The target was the S subunit of a bacterial restriction endonuclease, or possibly one domain of it. The site occupied by the antibody Fv spanned helices, strands and loops, with aromatic and small side chains set among several lysines.

Target sequence: MSFNWPEFSIDELKAPTKGAIAMGPFGSRIKAENFVDSGVPVLKGGNLHGAYINDSDCDFLTEEKAEELKSSVVYEGDIVITHRGTIGQVSIVSDESKYPRYVVSQSQLKISLDKTKVNPYYVNYYLRSRLGQYQLLSFASQVGVPAIAKASTSVKQIRVPCPPLSEL

Starting Fv: VH: QVQLKESGPDLVQPSQTLSLTCTVSGFSFTSYEDHWVRQPPGKGLEWVGTLESDGDTDYNSALKSRLSISRDTSKNQVFLKLSSLETEDTAMYYCTRLVIRPGKLSMTYYWGQGTSVTVSS VL: DIQMTQTTSSLSASLGDRVTFSCRASQDIDNELNWYQQKPDGTVKLLIFYANNLASGVPSRFSGSGSGTDYSLTIANLEQEDFATYFCQQDLGPPWTFGSGTKLEIK

Numbering runs sequentially along each chain; antibody residues are marked heavy or light, and unmarked residues belong to the target. All structures and binding outcomes were predicted by computer, and none was measured.

At the start, heavy CDR-H3 lay across Phe139, while light Glu32 and light Asp91 met Lys150. Acidic side chains in CDR-H2 paired with Lys14, Lys18 and Lys156. Each mutant was made from, and compared with, the best design so far, called the parent.

The first mutant combined heavy Asp56Ile in CDR-H2 with light Asn53Leu in CDR-L2. The aspartate had grazed Lys18 and Gly19, and the asparagine Ser141. The pair was predicted to be tolerated, and the parent was kept. The pose shifted, setting the isoleucine against Pro16, Thr17 and Lys18 and the leucine near Ala149. Contacts lost elsewhere may have offset these gains.

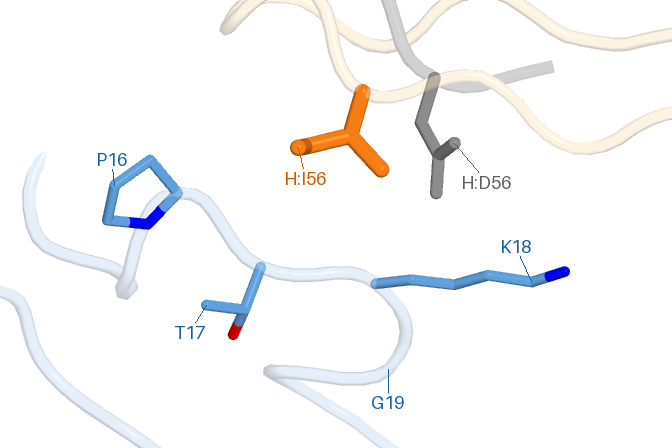
Heavy Asp56Ile beside Pro16, Thr17, Lys18 and Gly19, with the old side chain gray, the new one orange and target residues blue. Here and below, any dashes link polar atoms that lie close in one sampled model; the discussion ignores those that don't recur across predictions.

Heavy Gly103Thr and heavy Met107Gln altered CDR-H3 residues that brushed Ser138 and Lys150, respectively. By the model, this mutant was less likely to bind. Both replacements stayed in marginal contact, leaving the decline unexplained.

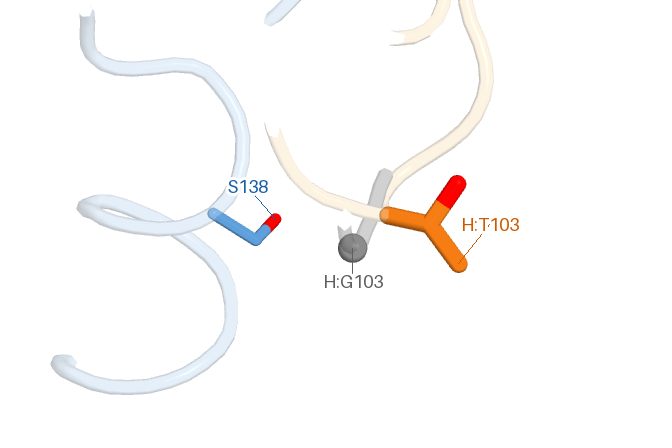
Heavy Gly103Thr beside Ser138.

Heavy Asp56Tyr and heavy Arg101Trp put aromatic rings where charged residues had skirted Lys18 and Gly19, and Phe139, respectively. The combination was predicted to be severely damaging. No reliable placement of the antibody emerged, so neither mutation could be singled out.

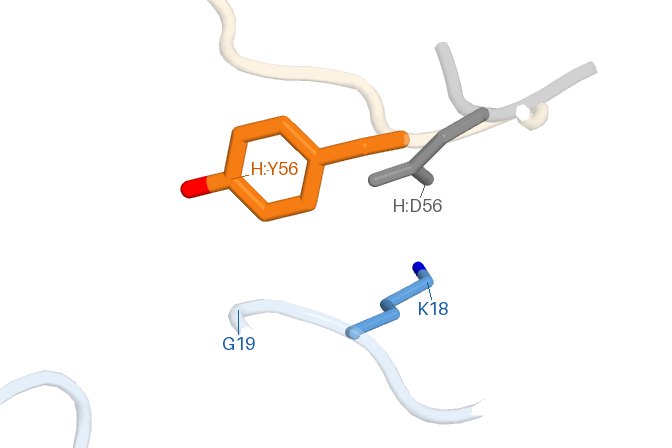
Heavy Asp56Tyr with Lys18 and Gly19.

Heavy Asp58Trp replaced a salt-bridge partner of Lys18, and heavy Leu105Val shortened a side chain resting on Phe139 and Ser141. Binding became less likely in the model. Tryptophan lay against Lys18, while valine made no lasting contact. The lost charge pair, the shorter reach or both may have been responsible.

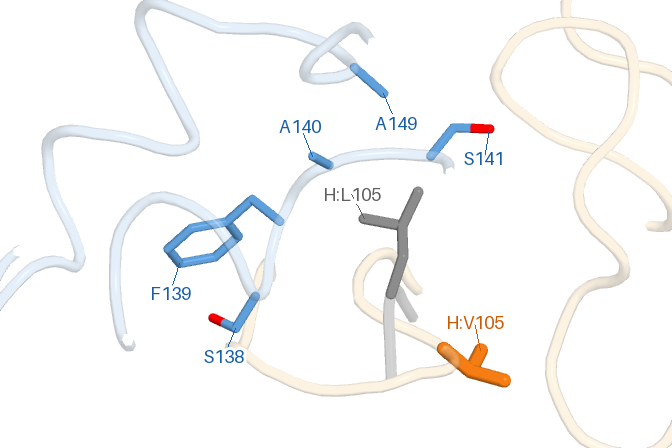
Heavy Leu105Val near Ser138, Phe139, Ser141 and Ala149.

Heavy Met107Tyr was paired with light Asp30Met in CDR-L1. The old methionine had only grazed Lys150, whereas the aspartate formed a salt bridge with Arg84. Predicted to be advantageous, this mutant became the parent. The tyrosine settled against Lys150, as did heavy Leu98, and the new methionine met Arg84 and Gln106. Lysine and arginine have long hydrocarbon stems, and covering these may have outweighed the lost salt bridge.

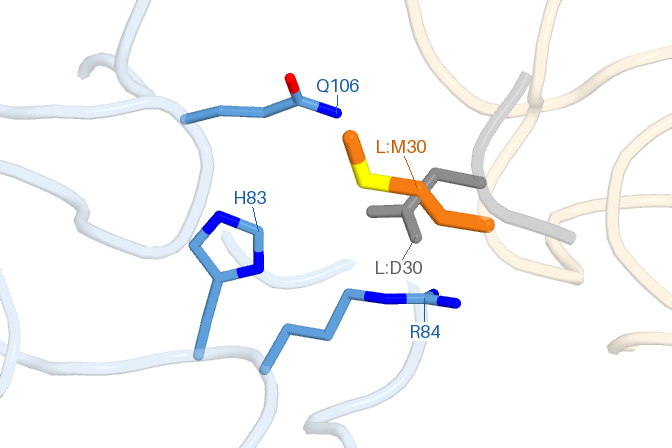
Light Asp30Met beside His83, Arg84 and Gln106.

The next mutant carried heavy Glu52Ser, heavy Tyr107Arg and light Met30Gly. The glutamate had paired with Lys156, the tyrosine had covered Lys150, and the methionine had touched Arg84 and Gln106. The model made binding far less likely. Serine and glycine scarcely reached the target, and arginine lay against Lys150. Lost contact and adjacent positive charges were both plausible causes.

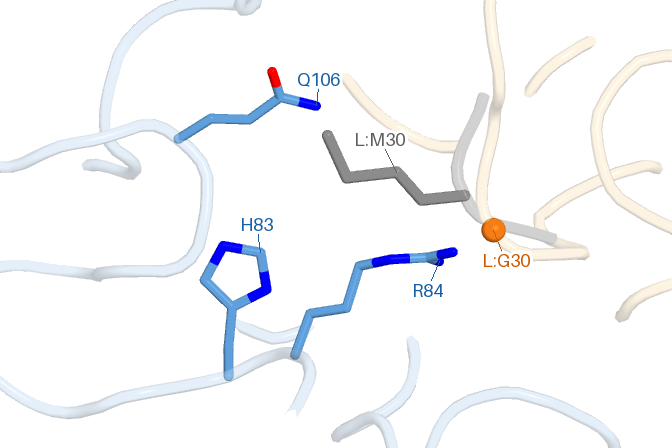
Light Met30Gly beside His83, Arg84 and Gln106.

Heavy Asp54Phe removed a carboxylate that paired with Lys14 but sat near the like-charged Asp11; heavy Arg101Gln changed a residue on the fringe of Phe139. The prediction hardly moved, and the parent stayed. Phenylalanine rested on Asp11 and Glu12, and glutamine remained peripheral. Relief of repulsion perhaps balanced the loss of the salt bridge and of heavy Ser53's hydrogen bond to Asp11.

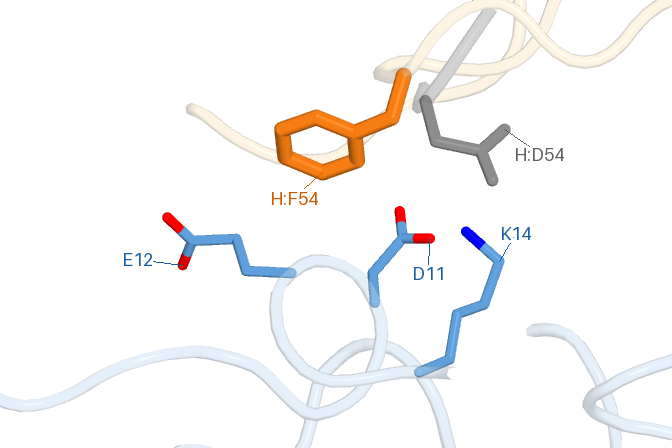
Heavy Asp54Phe near Asp11, Glu12 and Lys14.

Heavy Glu52Phe and light Met30Tyr replaced the partner of Lys156 and the side chain lying over Arg84 and Gln106. Together they were predicted to be tolerated, without displacing the parent. Phenylalanine only brushed Lys156, while tyrosine kept the Arg84 contact and hydrogen-bonded to Gln106. The Lys156 salt bridge thus appeared dispensable here, possibly because heavy Asp56 gained one with Lys18.

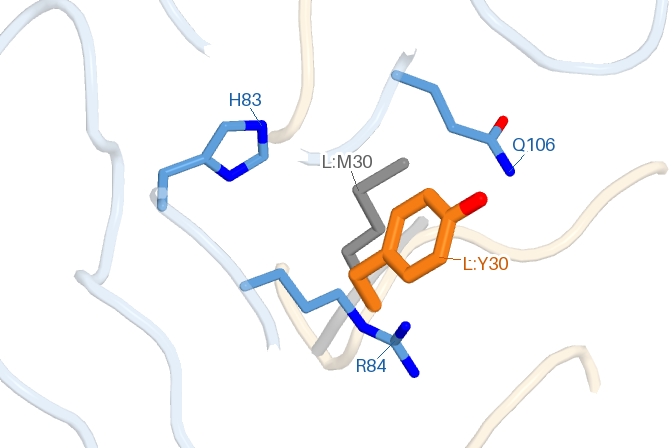
Light Met30Tyr beside His83, Arg84 and Gln106.

Heavy Gly103Glu changed a residue whose backbone now hydrogen-bonded to Tyr134 and Ser138, and light Met30Asn changed the neighbor of Arg84 and Gln106. Modelled binding was about as likely as before, so neither was kept. Glutamate bonded to the same partners as glycine, and asparagine still met Arg84, suggesting that enough of each role survived.

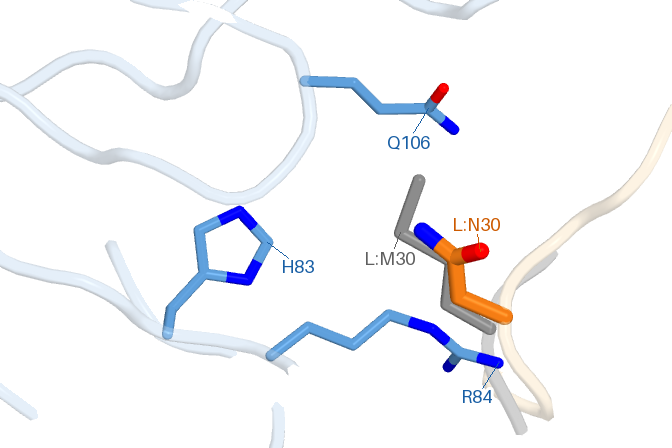
Light Met30Asn beside His83, Arg84 and Gln106.

Heavy Asp58Gly came with light Glu32Phe. The aspartate by now only grazed Lys18, whereas the glutamate lay against Lys150 and hydrogen-bonded to its backbone. The pair was predicted to be damaging. Glycine had no stable contact, and phenylalanine met His83 and Arg84 instead of Lys150. Losing the backbone bond was a plausible cost, though the mutations were not tested separately.

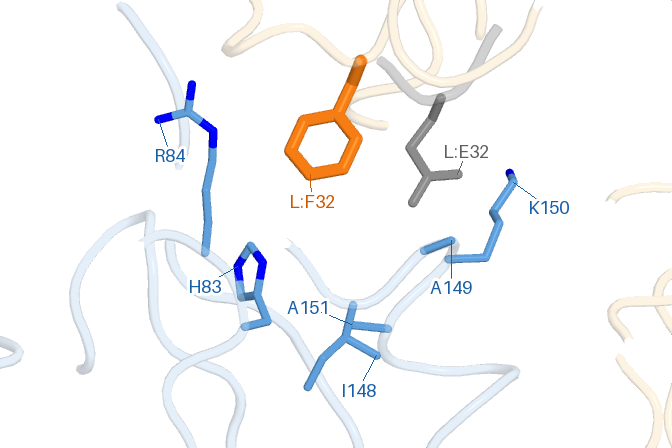
Light Glu32Phe with His83, Arg84, Ala149 and Lys150.

In CDR-H3, heavy Ile100Val trimmed a side chain touching Phe139, Lys150 and Thr153, and heavy Tyr109Asp replaced one at the edge of Lys150. The model found the pair tolerated, and the parent stood. Valine retained Phe139 and Lys150 and made a backbone hydrogen bond to Gln157, while aspartate had no persistent contact. The smaller branched residue apparently sufficed.

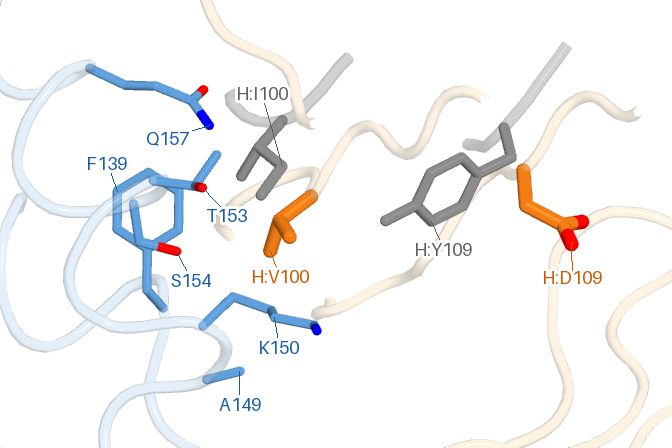
Heavy Ile100Val and heavy Tyr109Asp with Phe139, Lys150, Thr153 and Gln157.

Heavy Tyr109Asp was then combined with heavy Tyr107Trp, altering both the tyrosine bordering Lys150 and the one covering it. This mutant was far less likely to bind, by the model. Tryptophan touched Ala149 and Lys150, so the contacts offered little explanation. Since heavy Tyr109Asp had been tolerated in the preceding mutant, suspicion fell on the bulkier indole, or on losing both tyrosines together.

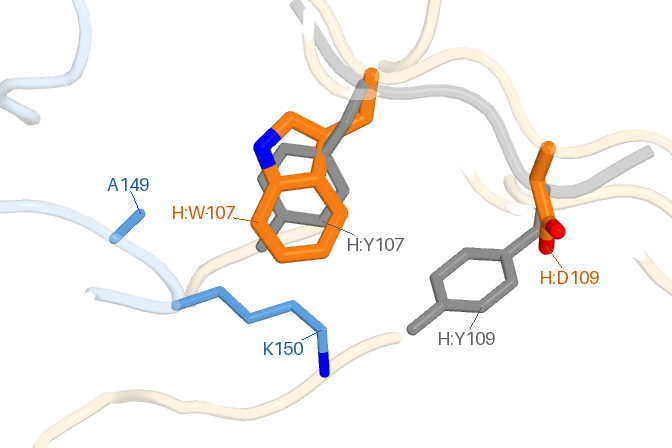
Heavy Tyr107Trp and heavy Tyr109Asp with Ala149 and Lys150.

Heavy Leu98Phe, heavy Pro102Met and light Gly93Ile followed. The leucine had touched Lys150 and the proline Gln135 and Phe139, while the CDR-L3 glycine had no regular partner. The set was predicted to be advantageous and was carried forward. Phenylalanine spanned Lys150 and Thr153, which heavy Ile100 relinquished; methionine kept the proline's partners, and isoleucine just reached Met23. Broader nonpolar coverage may have helped, but no mutation could be credited alone.

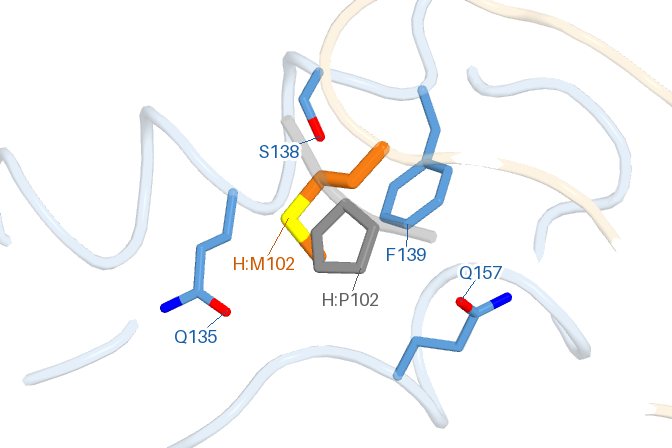
Heavy Pro102Met among Gln135, Ser138, Phe139 and Gln157.

Heavy Met102Pro restored the original residue beside Gln135 and Phe139, and light Asn31Ala changed a CDR-L1 residue with no lasting contact. Binding became more likely in the model, and both mutations were kept. Proline additionally reached Gln157, alanine met Val143, and heavy Leu105 regained its Phe139 contact and its backbone bond to Ser138. Proline may have steadied the loop, while alanine's methyl group plausibly suited the nonpolar valine.

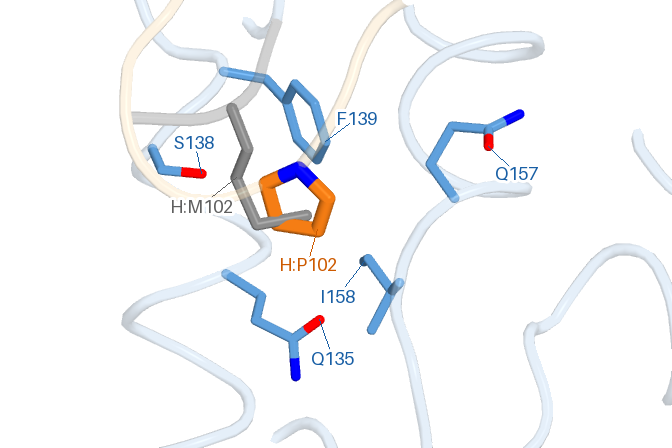
Heavy Met102Pro among Gln135, Ser138, Phe139, Gln157 and Ile158.

That mutant was the best overall, with a confidently modelled interface, and was predicted to be far more likely to bind than the start. It carried heavy Leu98Phe, heavy Met107Tyr, light Asp30Met, light Asn31Ala and light Gly93Ile.

Final Fv: VH: QVQLKESGPDLVQPSQTLSLTCTVSGFSFTSYEDHWVRQPPGKGLEWVGTLESDGDTDYNSALKSRLSISRDTSKNQVFLKLSSLETEDTAMYYCTRFVIRPGKLSYTYYWGQGTSVTVSS VL: DIQMTQTTSSLSASLGDRVTFSCRASQDIMAELNWYQQKPDGTVKLLIFYANNLASGVPSRFSGSGSGTDYSLTIANLEQEDFATYFCQQDLIPPWTFGSGTKLEIK

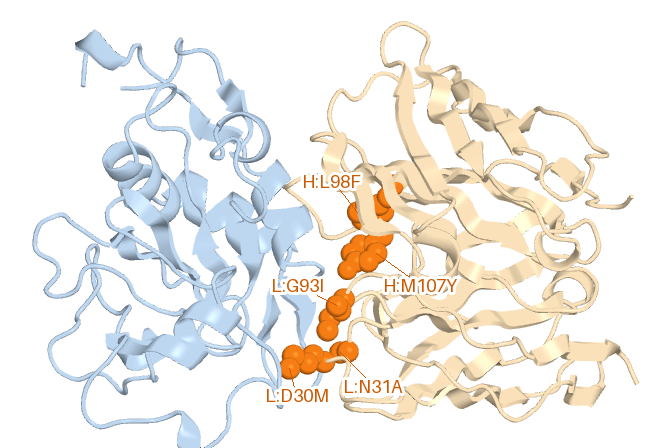
The whole final complex, with the target pale blue, the antibody pale orange and side chains that differ from the start as orange spheres.

The predictions favored a binder that surrounded Lys150, with phenylalanine at heavy 98 and tyrosine at heavy 107 against it, light Asp91 answering its charge and light Glu32 bonding to its backbone. Phe139 was served by a branched aliphatic residue at heavy 100, proline at heavy 102 and leucine at heavy 105. Further nonpolar contacts joined light Ala31 and light Tyr50 to Val143, and light Leu92 and light Ile93 to Phe26. Light 30 accepted varied side chains that reached Arg84, and CDR-H2 allowed several exchanges without gain.

The predictions disfavored mutants with glutamine, arginine or tryptophan at heavy 107, valine at heavy 105, glycine at light 30, phenylalanine at light 32, a replaced heavy Asp58, or aromatics at both heavy 56 and heavy 101. All arose alongside other mutations, so these cautions apply most firmly to the combinations tried.